Scientist: How does a small helical protein grip a surface where greasy side chains lie among hydroxyls and charges? Covering the former sheds water favorably, while burying the latter costs energy unless they find partners.

The target is a response regulator from Undibacterium: MGNTSTWIAVVDDEEGIRRSLLRLLRSAGLEAHAFVSGKVFLGSLESRQPACVLLDLHMLDMSGFAVIAQLAQIAPELPVVILTGQEVSEKQRNADLAHALAVLQKPVDDQELFAAITSALIKKDKQPLYHSTNPVIAK

The starting minibinder is: SKKMKLEDLLEINPAFKKMLEEYPDVAESETFKRAVKMVESGASDEEVEEFLREVQKEYGGVNKRLVLLIRFLFFLYRKNN

Folding the sequences together gives this model.
């Protein structure tokens, strides 16, 4: 199966940001697709789930806070990296954004972004550091 | 041409260093060591892309951590050259 299911979702209501992030991710050899809103993104999950989501926090239609709260319920295993143009207090980080793997301040440094994405993708492909819990299959 | 040591890349990106420490099986693998040798010898962009295609083809389904950390290594290499 030549499944290309390892892809990054970019959810941001600003076209320039979507284009810039898509270009960066693709230049690094990562498949990526952009969504103009949280609602469009959440609706797309019925068809195809990404390996990681880059999620803008302050969107006009559906806020990233609302999106991440829904993801915690319907796709709790999906790694989320928050991108925000506003400061997030440690209290908000630990409460409203506790589900997020990382919260990055815009404008995002390319190396910091790629580090967060790499960490997210490694955790998504979680295998125990030991072999499978089904020894017959693993052995 | 451009030559960097692995320790230089680790110093500029502590998150990458931490990842390699968490996955010593990747850091000690022959394939990762080949990638490091390419960085340290100043491999061209074309050589890097060819190596990435080979690594993705061979390991993309069975050792995603190896592939991801090699991509990160080359990303840092390109950004700093």
């Amino acid at each position: 199966m030549g499944n290309t299911s390892t892809w990054i979702a970019v959810v941001d209501d600003e076209e320039g940001i979507r284009r810039s992030l898509l270009r960066l991710l693709r230049s690094a050899g990562l498949e990526a697709h952009a969504f103009v809103s949280g609602k469009v993104f959440l609706g797309s999950l019925e068809s195809r789930q990404p390996a990681c989501v880059l999620l803008d926090l302050h969107m006009l239609d559906m806020s990233g806070f609302a999106v991440i709260a829904q993801l915690a319920q319907i796709a709790p295993e999906l790694p989320v990296v928050i991108l925000t143009g506003q400061e997030v207090s440690e209290k908000q980080r630990n409460a409203d954004l506790a589900h997020a793997l990382a919260v990055l301040q815009k404008p995002v440094d390319d190396q910091e972004l790629f580090a967060a994405i790499t960490s997210a993708l490694i955790k998504k492909d979680k295998q125990p550091l030991y072999h499978s819990t089904n020894p017959v299959i693993a052995k | 041409s451009k030559k960097m040591k692995l320790e230089d890349l680790l110093e500029i990106n502590p998150a990458f260093k931490k990842m390699l420490e968490e996955y010593p099986d990747v850091a000690e693998s022959e394939t990762f060591k080949r990638a490091v040798k390419m960085v340290e010898s100043g491999a061209s962009d074309e050589e890097v892309e060819e190596f990435l295609r080979e690594v993705q083809k061979e390991y993309g389904g069975v050792n995603k951590r190896l592939v991801l950390l090699i991509r990160f290594l080359f990303f840092l290499y390109r950004k700093n050259n």

Colleague: Every structure and binding effect here comes from a computational model, without measurement. Initially, binder helix 6 lies along the target from D110 to D125, joined by binder M19 and Y23. Each trial is compared with the parent sequence, the best design so far.

Scientist: What does F72→H do in helix 6?

Colleague: It is predicted to be tolerated, leaving the parent sequence unchanged. Histidine keeps phenylalanine's contacts with target F114, A115 and T118, and hydrogen-bonds to T118 and the F114 backbone. Contacts elsewhere come and go, perhaps evening things out.

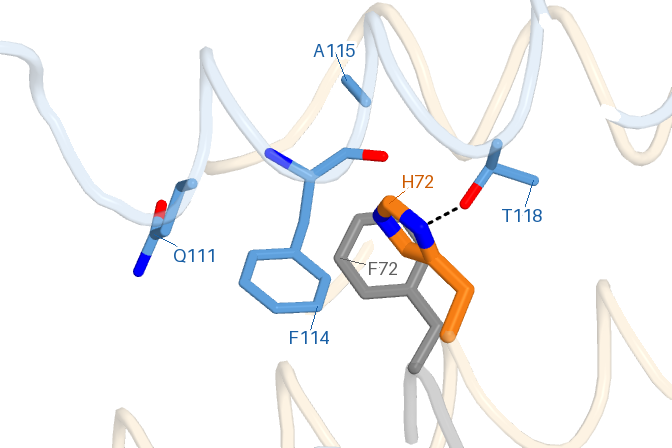
F72→H beside target F114, A115 and T118, with the old side chain gray, the new orange and target residues blue. Throughout, dashed lines are the polar contacts of just the one model drawn; the text follows the consensus of the predictions, so the two can differ.

Scientist: And N13→L, in a loop?

Colleague: The predicted effect is neutral. Asparagine grazes target Q111 and A115; leucine rests against Q111 without evident benefit, so N13 stays.

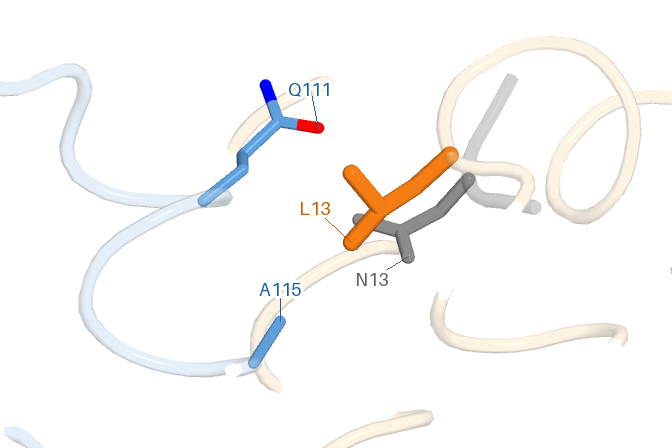
N13→L near target Q111 and A115.

Scientist: What about F75→H in helix 6?

Colleague: That variant is less likely to bind, by the model. Phenylalanine meets target L24, D110, Q111 and F114, whereas histidine leaves the binder's placement uncertain. It may be too polar for this patch.

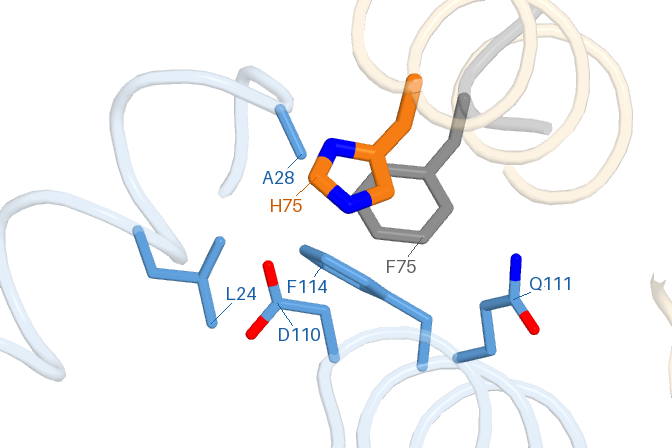
F75→H with target L24, D110, Q111 and F114.

Scientist: And F75→M?

Colleague: Methionine is predicted to be tolerated, though not adopted. It holds target Q111 and F114 but loses L24 and D110, while binder R71 reaches target G29. Hydrophobic character seems to matter more than a ring.

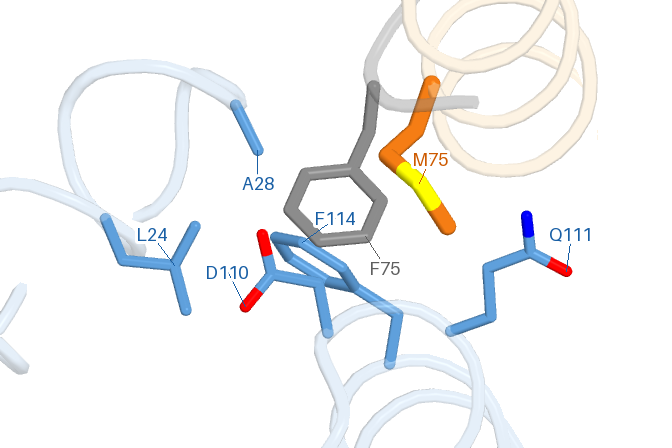
F75→M with target L24, D110, Q111 and F114.

Scientist: How does M19→S fare in helix 2?

Colleague: The predicted effect is negative. Methionine spans target A115, T118 and S119; with serine, no reliable arrangement emerges. Serine is probably too short to cover them.

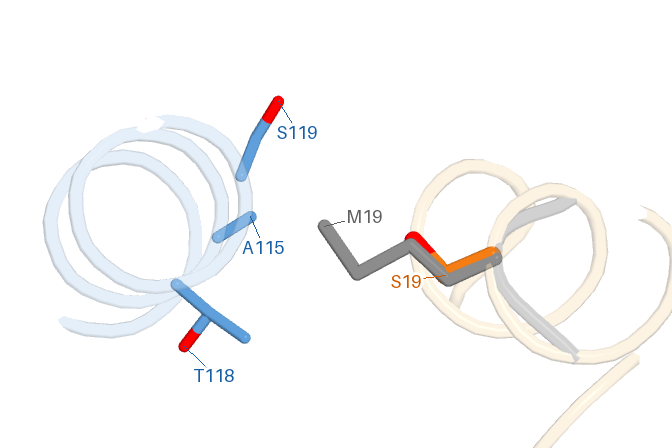
M19→S laid onto the earlier design's pose, beside target A115, T118 and S119.

Scientist: What follows from L68→V in helix 6?

Colleague: Binding is about as likely, by the model, and leucine stays. Leucine touches target L121 and I122, valine T118 and L121, apparently an even trade.

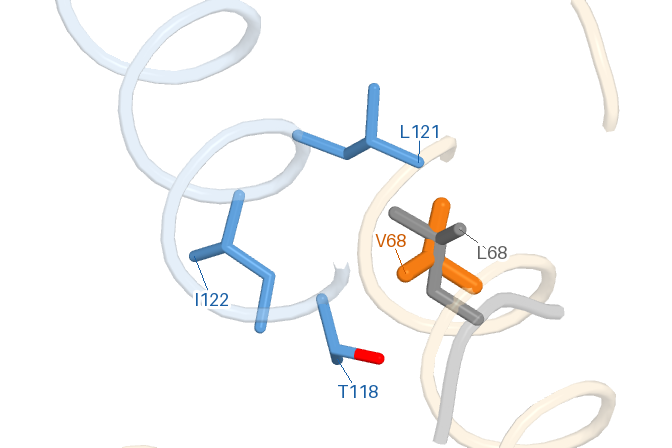
L68→V near target T118, L121 and I122.

Scientist: And R78→K, further along?

Colleague: It is predicted to be tolerated. Arginine only brushes target S27 and lysine finds no lasting partner, so little seems at stake. R78 remains.

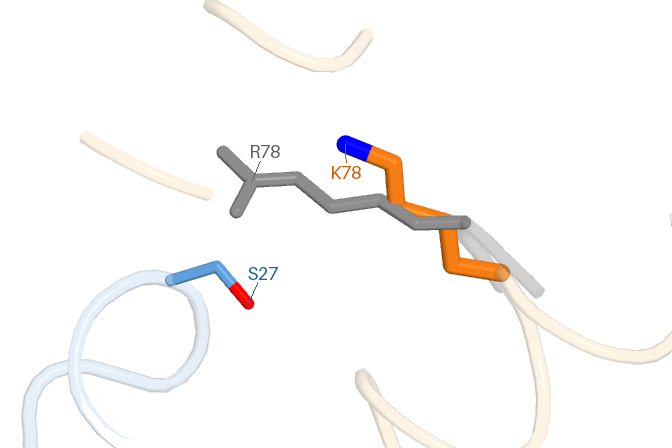
R78→K near target S27.

Scientist: What does F72→D do?

Colleague: It is predicted to be damaging. The ring covering target F114, A115 and T118 is gone, and the docking becomes doubtful. Burying a short, charged side chain there is probably costly.

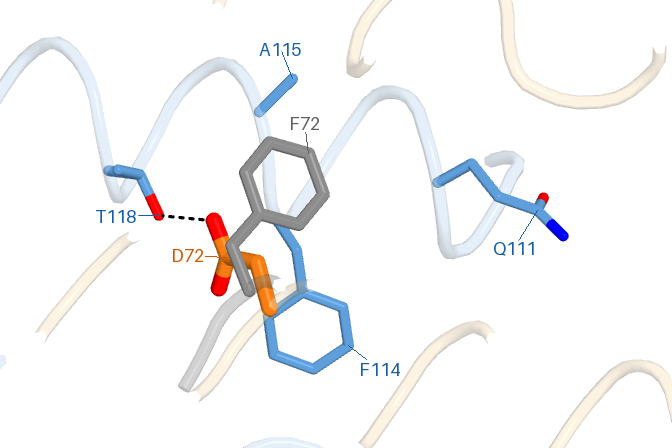
F72→D beside target F114, A115 and T118.

Scientist: How about R71→M in helix 6?

Colleague: The predicted effect is neutral, so arginine stays. It skims target A28, G29 and F114, while methionine settles against G29 and L30 in a target loop, seemingly adding little.

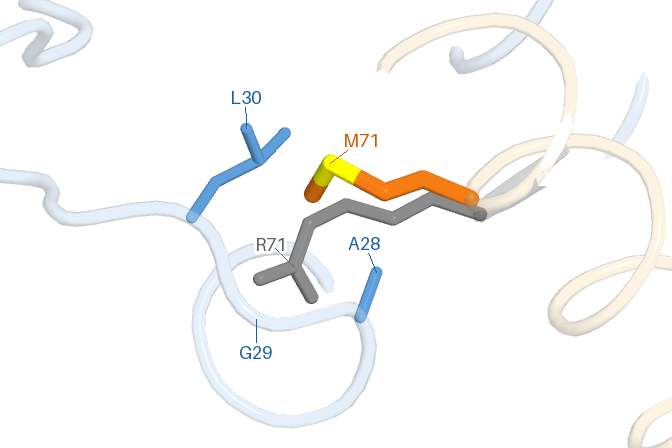
R71→M by target A28, G29 and L30.

Scientist: And Y23→N, in a loop?

Colleague: The predicted effect is positive, and this becomes the parent sequence. Tyrosine leans on target I122, which asparagine hardly reaches. The binder shifts, and its N13 gains a hydrogen bond to target Q111. Removing the ring may allow better seating.

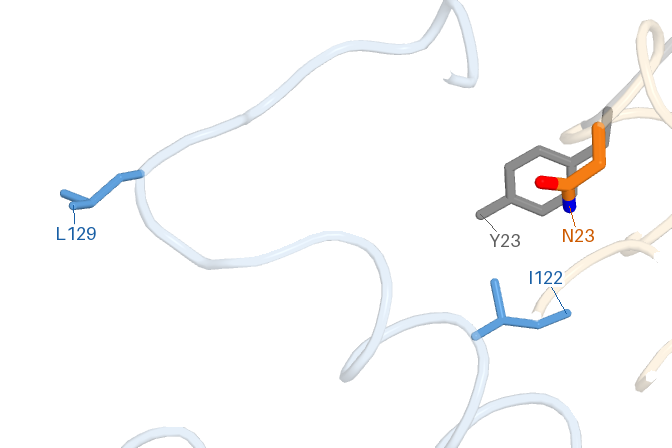
Y23→N near target I122 and L129.

Scientist: What happens with L68→K?

Colleague: It is predicted to be severely damaging. Leucine's contact with target L121 and I122 gives way to an unresolved complex, plausibly because those hydrocarbon side chains cannot compensate lysine's charge.

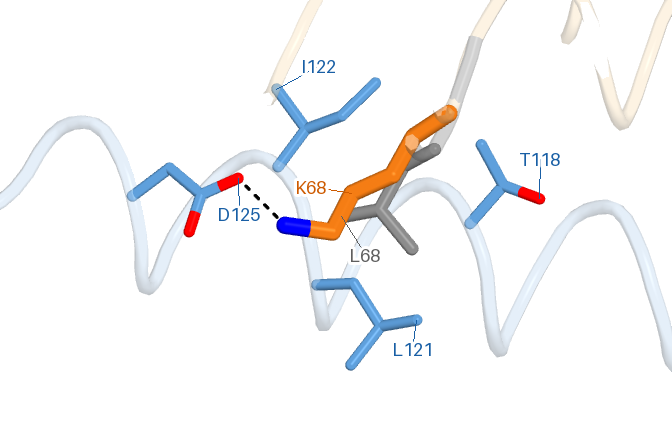
L68→K with target T118, L121, I122 and D125.

Scientist: What about F72→H on this parent sequence?

Colleague: Here it is predicted to be advantageous, and is carried forward. Histidine loses target A115, keeps F114 and T118, and hydrogen-bonds to T118; binder R71 gains target L30. The earlier, neutral trial has that bond too, so the benefit may depend on the shift accompanying N23.

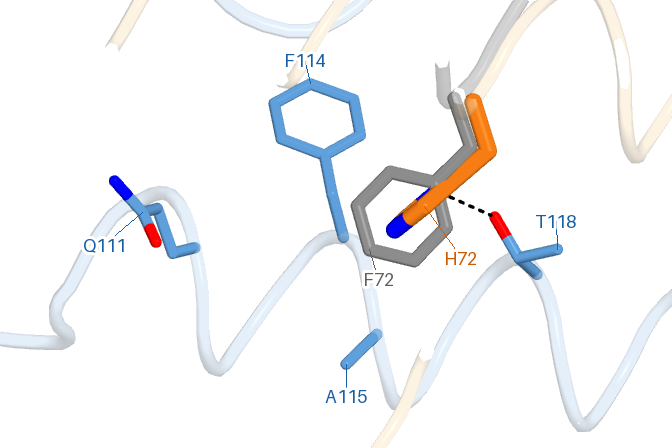
F72→H beside target Q111, F114, A115 and T118.

Scientist: And K64→L in helix 6?

Colleague: Binding is far less likely, by the model. Lysine lies against target D125, and with leucine the binder has no dependable position. Lost charge attraction could explain this, although no salt bridge is modelled.

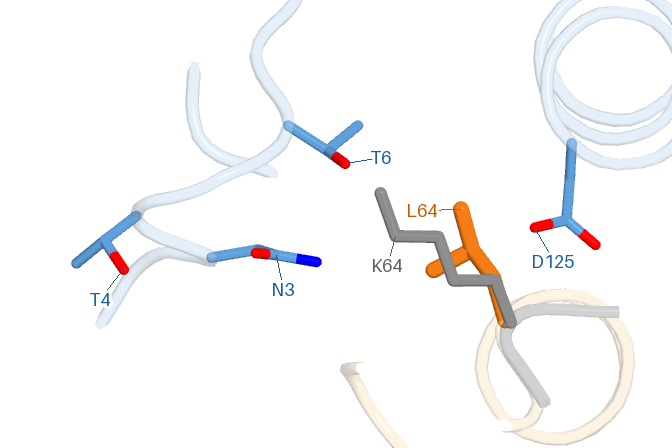
K64→L near target T4, T6 and D125.

Scientist: How does R71→V fare?

Colleague: The predicted effect is strongly negative. Arginine now hydrogen-bonds to the backbone of target G29 and touches L30; valine yields no convincing complex. Since methionine is tolerated in the starting design, reach may matter, as may valine's poorer fit in helices.

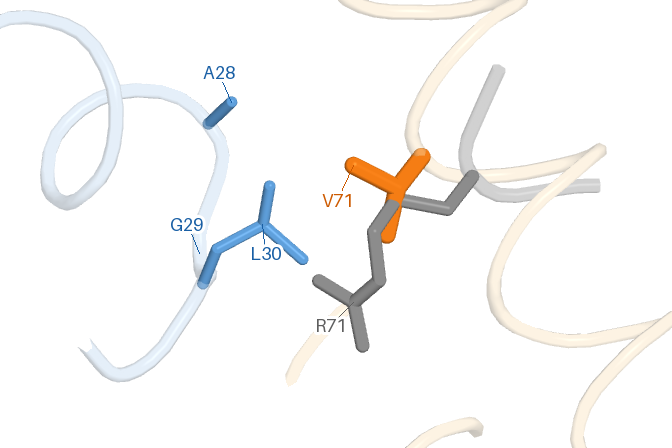
R71→V by target A28, G29 and L30.

Scientist: What about R65→S, also in helix 6?

Colleague: It is predicted to be highly damaging. Arginine rests on target I122, while the serine variant cannot be placed reliably. The long side chain probably provides cover that serine cannot.

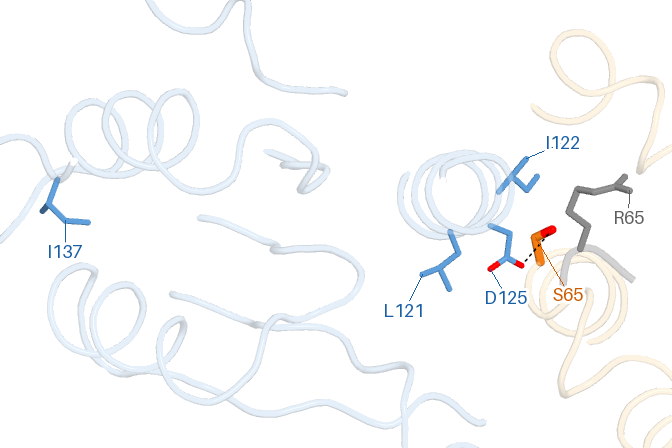
R65→S near target L121, I122 and D125.

Scientist: And L68→H?

Colleague: This design is far more likely to bind, by the model, and becomes the parent sequence. Histidine retains target L121 and I122 and adds T6, while binder R78 gains a hydrogen bond to the backbone of target S27. A compact, mostly neutral polar ring may suit this mixed surface.

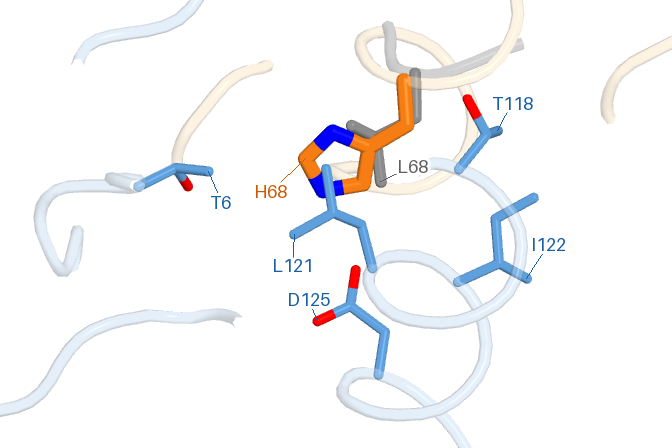
L68→H with target T6, L121 and I122.

Scientist: What does V48→L do in helix 5?

Colleague: The predicted effect is neutral, and valine stays. Neither side chain engages the target consistently.

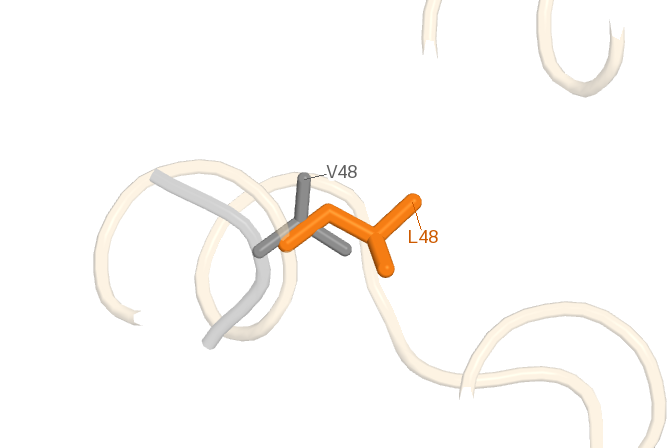
V48→L, with no target residue close enough to draw.

Scientist: How about H68→Y?

Colleague: It is predicted to be damaging. Tyrosine touches the same target T6, L121 and I122, but the binder moves, separating its R71 from target A28 and its K79 from target Q111. The larger ring may push the helix out of position.

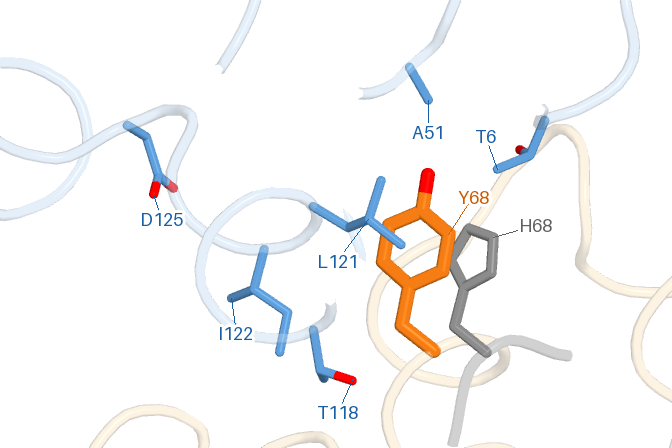
H68→Y with target T6, L121 and I122.

Scientist: And M19→E?

Colleague: The predicted effect is strongly negative. Glutamate touches and hydrogen-bonds to target S119 but gives up methionine's contacts with A115 and T118. As with serine, losing nonpolar cover is the likely cost.

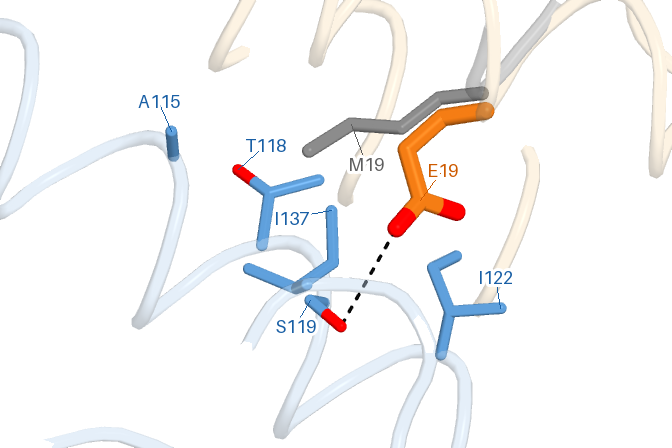
M19→E beside target A115, T118 and S119.

Scientist: Which design is best overall?

Colleague: The one carrying Y23→N, F72→H and L68→H. It has a confidently predicted interface and is far more likely to bind than the start, by the model.

Its sequence is: SKKMKLEDLLEINPAFKKMLEENPDVAESETFKRAVKMVESGASDEEVEEFLREVQKEYGGVNKRLVHLIRHLFFLYRKNN

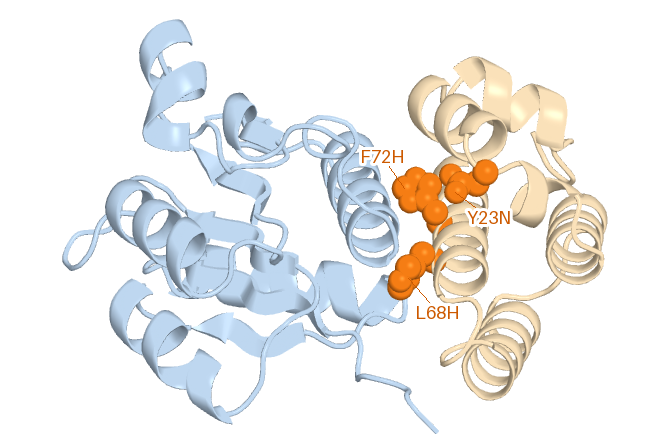
The final complex, with the target pale blue, the binder pale orange and side chains differing from the start as orange spheres.

Scientist: So what does this target want from a binder?

Colleague: The predictions favor histidine at binder position 68, against target T6, L121 and I122, and at 72, bonding to target T118, in combination with the small N23. They favor hydrophobic cover from methionine at 19 and phenylalanine or methionine at 75. Around these they favor long side chains: binder K64 by target D125, R65 over target I122, and R71 by target L30. Binder K79 forms a salt bridge with target D110, though no edit tests it.

They disfavor acids at binder positions 19 and 72, lysine or tyrosine in place of histidine at 68, histidine at 75, leucine at 64, and short replacements at 19, 65 and 71.